Nanobody mutations at a helical surface of a Salmonella DUF6966 protein

The nanobody covered a largely helical surface of the DUF6966 domain-containing protein from Salmonella enterica, where aromatic and aliphatic side chains lay among polar and charged ones. All structures and outcomes described here were computed, and none was tested in the laboratory.

Target sequence: MKEKIRSTINDIIIVLQDNNERYWGNIFKEYLILLDGDYEQCIYNMKTLYGGMGSFNDLVLHKAGIPDKDENNKLDLLRHELYGLLK

Starting nanobody sequence: QVQLVETGGGSVQAGDSLTLSCAASERISTFLEIGWYRQVPGKEREPVAALLILSNIPNYADSVEGRFTISRDNAKNTMYLRMSSLKPEDTAVYYCAASRNISWFGAEYYWGQGTQVTVSS

Predicted complex (target, then binder):
Amino acid sequence: MKEKIRSTINDIIIVLQDNNERYWGNIFKEYLILLDGDYEQCIYNMKTLYGGMGSFNDLVLHKAGIPDKDENNKLDLLRHELYGLLK
Amino acid sequence: QVQLVETGGGSVQAGDSLTLSCAASERISTFLEIGWYRQVPGKEREPVAALLILSNIPNYADSVEGRFTISRDNAKNTMYLRMSSLKPEDTAVYYCAASRNISWFGAEYYWGQGTQVTVSS
Repeated sequence: MKEKIRSTINDIIIVLQDNNERYWGNIFKEYLILLDGDYEQCIYNMKTLYGGMGSFNDLVLHKAGIPDKDENNKLDLLRHELYGLLK
Repeated sequence: QVQLVETGGGSVQAGDSLTLSCAASERISTFLEIGWYRQVPGKEREPVAALLILSNIPNYADSVEGRFTISRDNAKNTMYLRMSSLKPEDTAVYYCAASRNISWFGAEYYWGQGTQVTVSS
């Protein structure tokens, strides 16, 4: 479980970096460190990714000011996978 | 109850530097995120800078990147915002903030009372 969560976080970071999402990329790097230091706290904190206004689940990736279909499809798959791992 | 107290605000000229301090009633290490926000009257409070405590990675708003630096001194339970090359547009009330969650707008933010920064041209 922990290793699958780590792999999914790393994949999310790659997509975020490739799309110039500096804030979210750094947040997920913090989650990697927290995952090793305090697994339960990491899981608790990551649940906030899927709730509320301005959450990670609302993020739309853009290229040249236009939503990028392929990159958003990649991100959607990854955040869906992560959601199932956090339950 | 967590308390945050800002000091260091004041009036300066464009191009000057100013350092804001924020003293915390708890150890900084009990938080996952610390930061600075600002508010111009009639506008919404906006993020200025944040620091992720575990990784020590800062994030800055585009408008201040390269000019402002967030830092902390764990021994003094104090966080700082060093502001350089100040512009009239930086005039605002500055608030320090801390959270036990990794979030810019999490439900458990603790806020200071704010300190006024005024930059004259």

Residues are numbered sequentially along each chain, without an antibody numbering scheme. Initially, the nanobody's CDR2 loop lay against target N26, E30, I33 and L34, and CDR1 touched target L34. CDR3 reached target Y23, I27, E30, Y31 and N45, while framework E65 formed a salt bridge with target R22. Each design was made from and compared with the template, the best design up to that point. All mutations were in the nanobody.

L32F/I102A increased predicted affinity and became the template. In CDR1, L32 had packed against target L34, whereas F32 lay on target I27, E30 and Y31. CDR3 residue I102 had occupied that same patch, and the smaller A102 retained only I27. The backbone hydrogen bond to target N45 passed from position 102 to R100. The alanine probably made room for the aromatic ring, although neither mutation was tried alone.

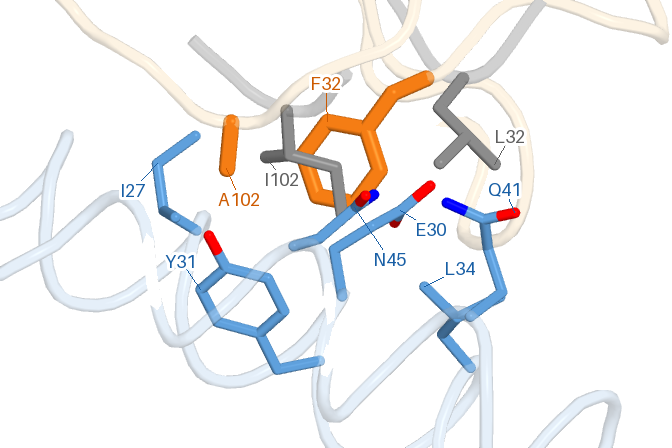
L32F/I102A beside target I27, E30, Y31 and L34, with old side chains in gray, new ones in orange and target residues in blue. Only one of the repeated predictions is pictured each time, with dashes for its possible hydrogen bonds; the text goes by what most predictions agree on, which may be fewer bonds.

With L52I/P58S in CDR2, predicted affinity fell sharply, and the model could not place the nanobody reliably. L52 had rested on target N26, I27 and E30, while P58 had no stable contact. Isoleucine branches closer to the backbone and may have fitted poorly, or losing proline may have loosened the loop.

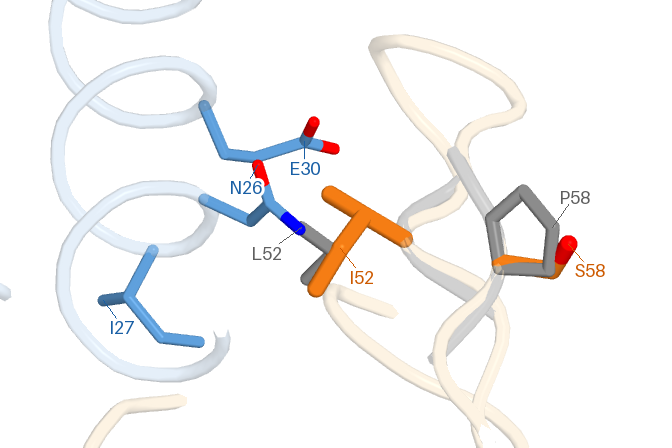
L52I/P58S overlaid on the template's pose, near target N26, I27 and E30.

L52G/S55P/R100W also caused a large decrease in predicted affinity, leaving the binding mode uncertain. Glycine removed the leucine side chain, and proline lacked the hydroxyl and backbone NH that S55 could offer target E30. R100, which had a backbone hydrogen bond to target N45, was replaced too, so no single cause could be assigned.

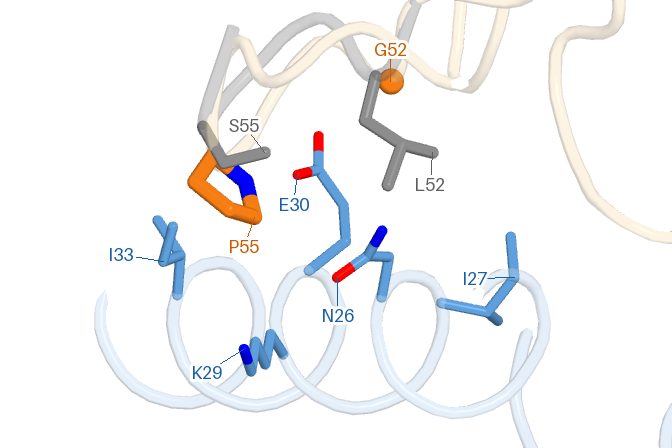
L52G/S55P overlaid on the template's pose, near target N26, I27, E30 and I33.

For E33V/I53N, predicted affinity decreased. E33 in CDR1 had formed a hydrogen bond with target Y23, but valine made no lasting contact. In CDR2, N53 kept the backbone hydrogen bond that I53 had made to target E30. Lost contact with the tyrosine was thus the visible change, though an effect of asparagine on the loop remained possible.

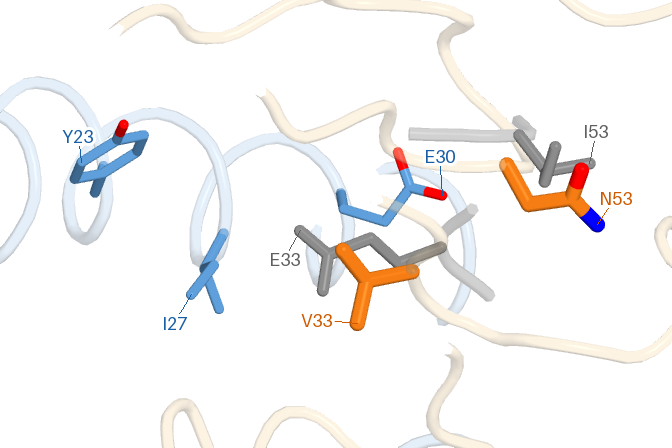
E33V/I53N with target Y23, I27 and E30.

The CDR2 mutations L52D/S55I/P58R/N59E lowered predicted affinity greatly. No dependable complex emerged. Aspartate put a negative charge where leucine had packed near target E30, and isoleucine removed the serine hydroxyl beside that same glutamate. N59 had packed on target Y23 and hydrogen bonded to target N26, so its replacement may have contributed.

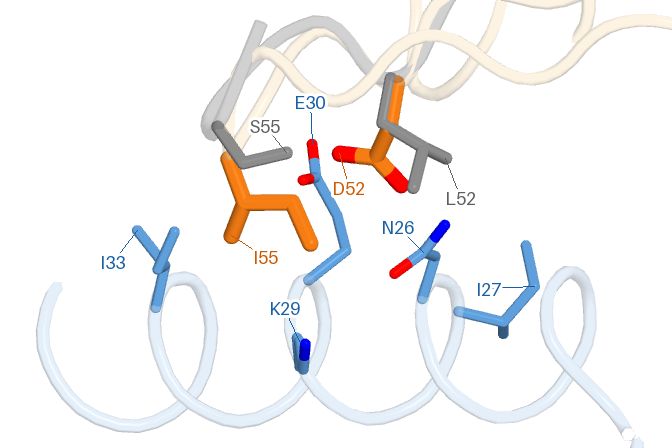
L52D/S55I overlaid on the template's pose, near target N26, I27, E30 and I33.

N101V/W104F, both in CDR3, raised predicted affinity and was carried forward. N101 had only grazed target N45 and T48, whereas valine packed against both. Phenylalanine preserved the tryptophan's contact with target Y23. A compact nonpolar side chain at 101 plausibly fitted the helix better, but the pair was not separated.

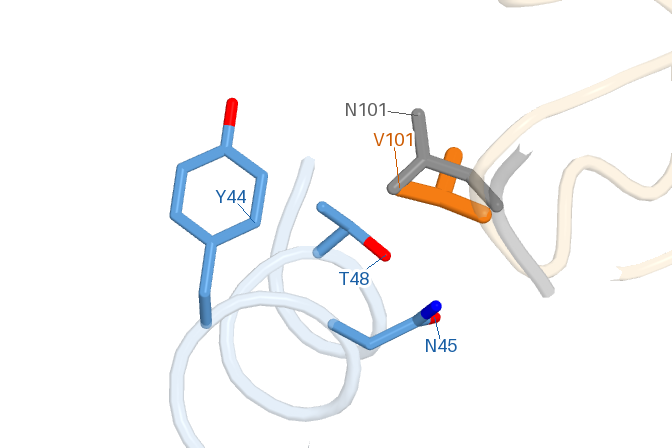
N101V beside target Y44, N45 and T48.

Predicted affinity for L52I/A102L/F104S/Y109L dropped steeply, with no trustworthy placement on the target. Besides altering L52, this design added bulk where A102 met target I27 and removed the ring that lay on target Y23. Y109 had made no persistent contact. L52I had now appeared in two heavily penalized designs, which cast suspicion on it without isolating it.

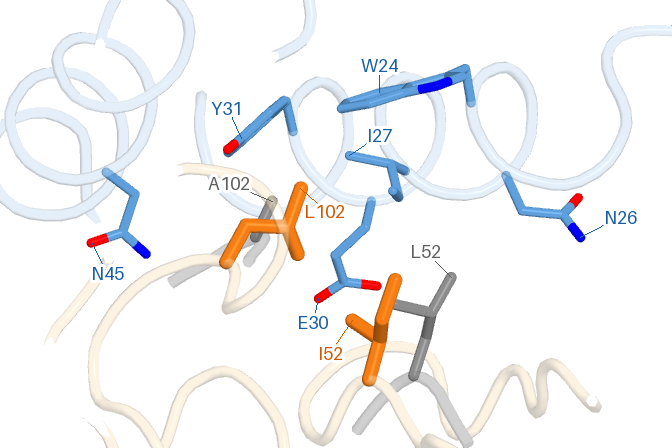
L52I/A102L with target W24, N26, I27, E30 and Y31.

T30S/E33M/V101I/F105G left predicted affinity essentially unchanged, and the template was kept. Position 30 stayed clear of the target, and I101 packed on target N45 and T48 as valine had. M33 traded the hydrogen bond to target Y23 for a faint contact, G105 gave up a marginal one with target G54, and E108 gained a hydrogen bond to target Y44. These changes were either minor or offset one another.

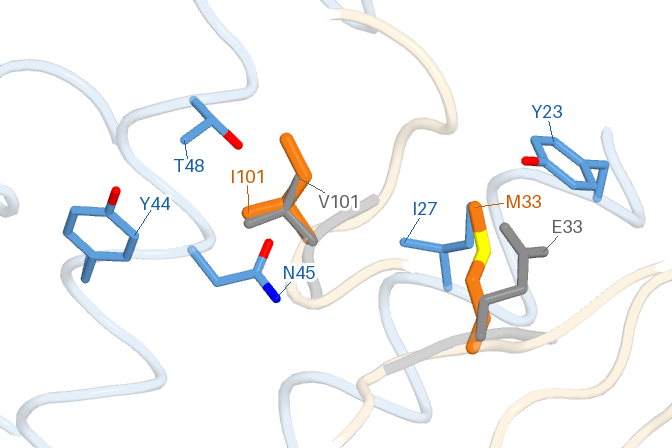
E33M/V101I with target Y23, I27, Y44, N45 and T48.

After F104I/F105Y, predicted affinity was again about level, so neither mutation was retained. Isoleucine only brushed target Y23, where the phenylalanine had packed, while Y105 settled more fully against target G54. Better packing at one CDR3 position may have compensated for poorer packing at its neighbor.

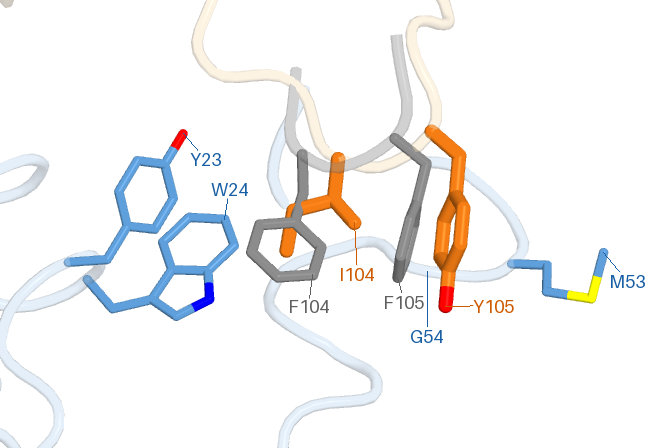
F104I/F105Y near target Y23, W24 and G54.

L52F/S55R/F104Y/F105Y produced a large fall in predicted affinity and no well-defined binding mode. The much larger side chains at 52 and 55 may have crowded CDR2 against target E30, despite arginine's complementary charge. Both CDR3 rings also gained hydroxyls, although F105Y had been tolerated in the preceding design.

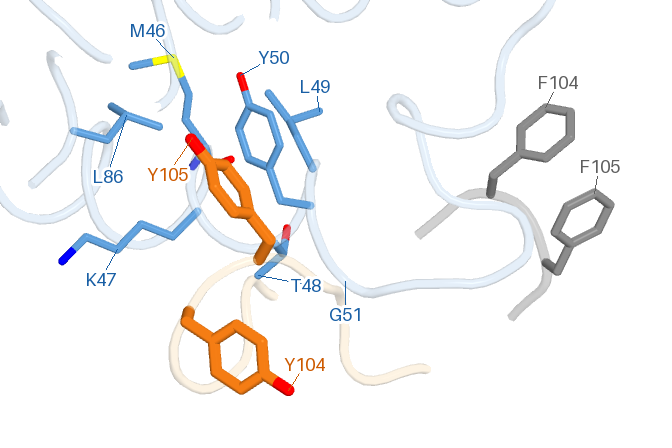
F104Y/F105Y overlaid on the template's pose, near target T48, L49, Y50 and G51.

When L52N/L54H was introduced, predicted affinity decreased markedly and the nanobody's position became uncertain. L54 had packed on target E30, I33 and L34 and made a backbone hydrogen bond to E30. Both CDR2 leucines had given way to more polar residues, which presumably suited the nonpolar parts of this helix poorly.

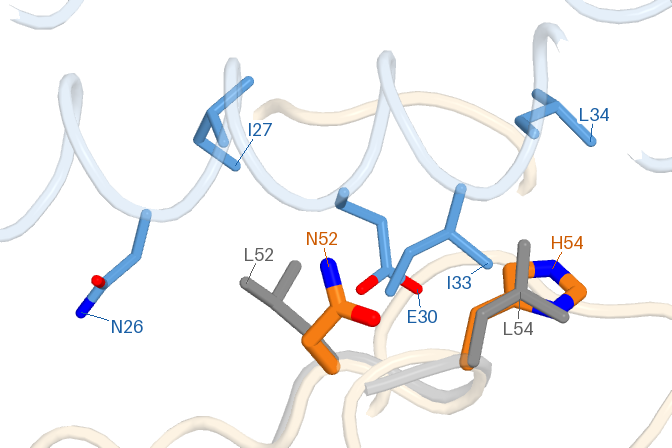
L52N/L54H overlaid on the template's pose, near target N26, I27, E30, I33 and L34.

E33M/S103A/A107N/Y109D increased predicted affinity, giving a new template. M33 packed on target Y23 in place of the glutamate's hydrogen bond, and A103 made a backbone hydrogen bond to that tyrosine, where S103 had lacked a stable contact. Positions 107 and 109 remained off the target. Since E33M had earlier been part of a neutral design, any benefit may have depended on the accompanying CDR3 changes. In this template, F104 lay against target W24, G54 and S55.

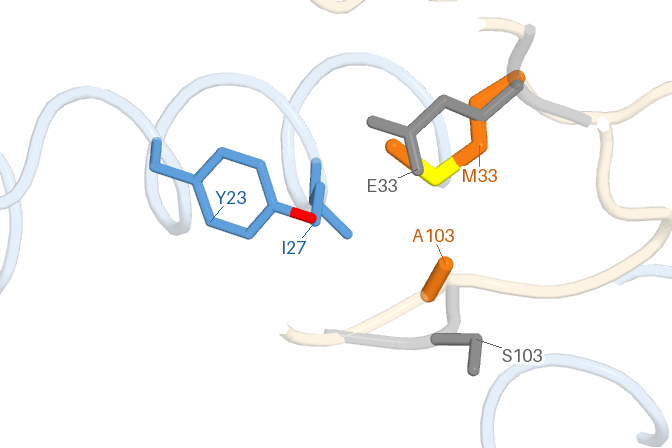
E33M/S103A with target Y23 and I27.

V101N/F104P reduced predicted affinity. Asparagine kept the packing on target T48 but lost target N45, and proline retained only target G54 among the phenylalanine's partners. F32 and A102 also lost their contacts with target N45, although F105 gained packing on target Y23. The result was consistent with the earlier preference for valine, but proline could also have distorted CDR3.

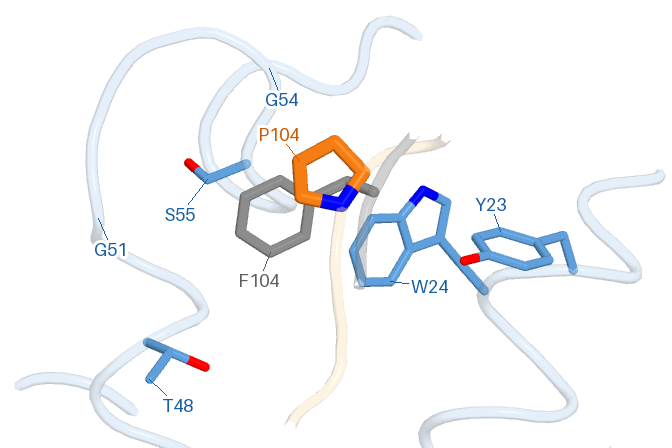
F104P near target Y23, W24, G54 and S55.

With F32L/P58E/N59Y/F104Y, predicted affinity decreased substantially. F32 had spanned target I27, E30, Y31, L34 and N45, whereas leucine reached only E30. L52 lost its packing on target I27 and E30, and A102 its backbone hydrogen bond to target N45. E58 merely skimmed target R22. Y59 added contacts with target R22 and N26, and Y104 hydrogen bonded to target W24, but these gains apparently could not make up for the weakened center.

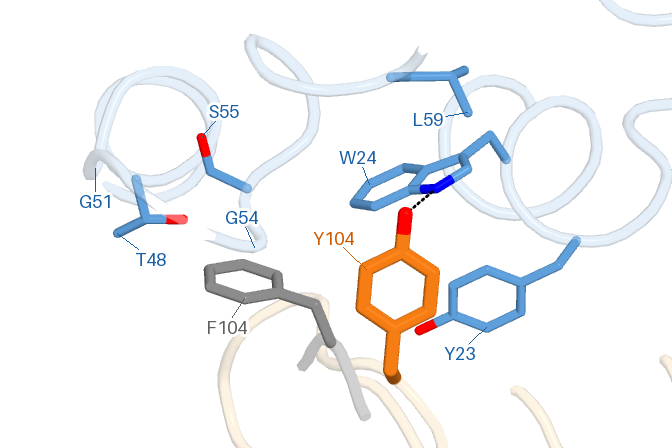
F104Y near target Y23, W24, T48 and G54.

A102I/A103D in CDR3 likewise brought a large decrease in predicted affinity. I102 still packed on target I27, but its backbone hydrogen bond went to target T48 instead of N45, and D103 lost the bond to target Y23. F32 lost contact with target L34 and N45, and R100 lost its bond to that asparagine. Added bulk beside F32, the new charge, or both probably displaced the loop.

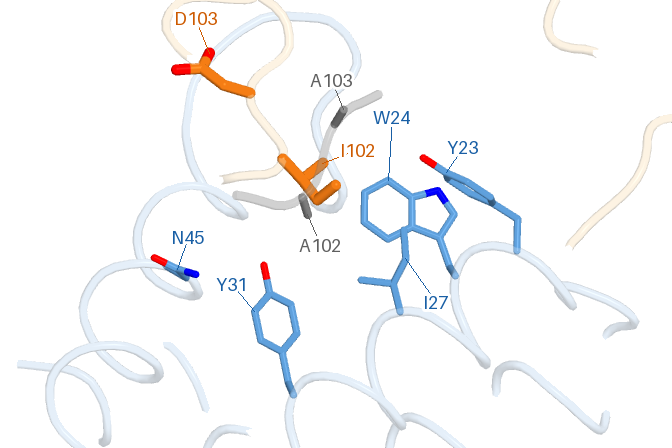
A102I/A103D with target Y23, W24, I27, Y31 and N45.

R100T/F105G/E108W raised predicted affinity and was adopted. T100 preserved the backbone hydrogen bond to target N45, so that contact did not require arginine. G105 gave up a slight contact with target G54, and W108 lightly touched target Y23, where glutamate had made no stable contact. These small differences did not explain the gain.

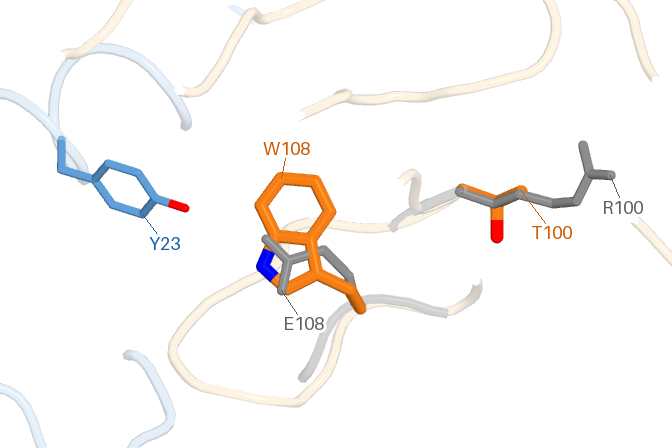
R100T/E108W with target Y23.

This design was the best overall, with a confidently modelled interface and a predicted affinity far above that of the starting nanobody. It carried L32F/E33M/R100T/N101V/I102A/S103A/W104F/F105G/A107N/E108W/Y109D.

Final nanobody sequence: QVQLVETGGGSVQAGDSLTLSCAASERISTFFMIGWYRQVPGKEREPVAALLILSNIPNYADSVEGRFTISRDNAKNTMYLRMSSLKPEDTAVYYCAASTVAAFGGNWDYWGQGTQVTVSS

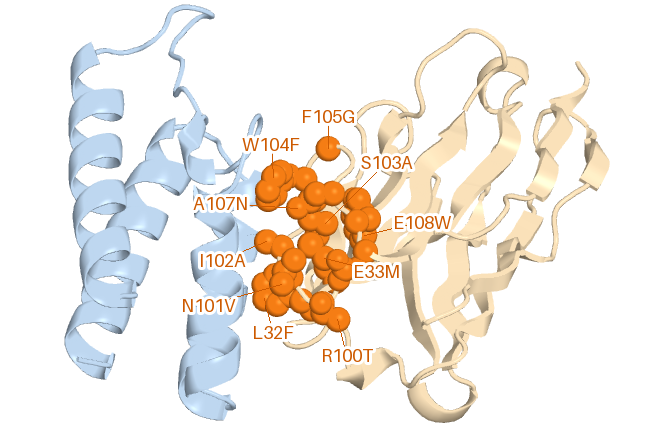
The final complex, with the target in pale blue, the nanobody in pale orange and side chains that differ from the start as orange spheres.

Taken together, the predictions favored keeping CDR2 intact against the helix bearing target E30. Nanobody L52 and L54 supplied aliphatic packing, while I53, L54 and S55 held that glutamate through backbone hydrogen bonds, with a further bond from the serine. I57 and N59 met target N26, and framework E65 paired with target R22. Beside this, the favored arrangement was an aromatic F32 over target I27, E30 and Y31, with a small alanine at 102. The models also favored a branched nonpolar residue at 101 against target Y44, N45 and T48, and backbone hydrogen bonds from positions 100 and 102 to target N45. M33 and A103 suited target Y23, and phenylalanine at 104 suited target W24, G54 and S55, while position 105 needed no side chain.

The predictions most consistently disfavored replacing L52: every such design lost a reliable binding mode, although each carried other mutations. With the same caveat, they argued against replacing S55, putting histidine at 54, shrinking F32, enlarging A102, adding negative charge at 103, or placing proline, serine or tyrosine at 104.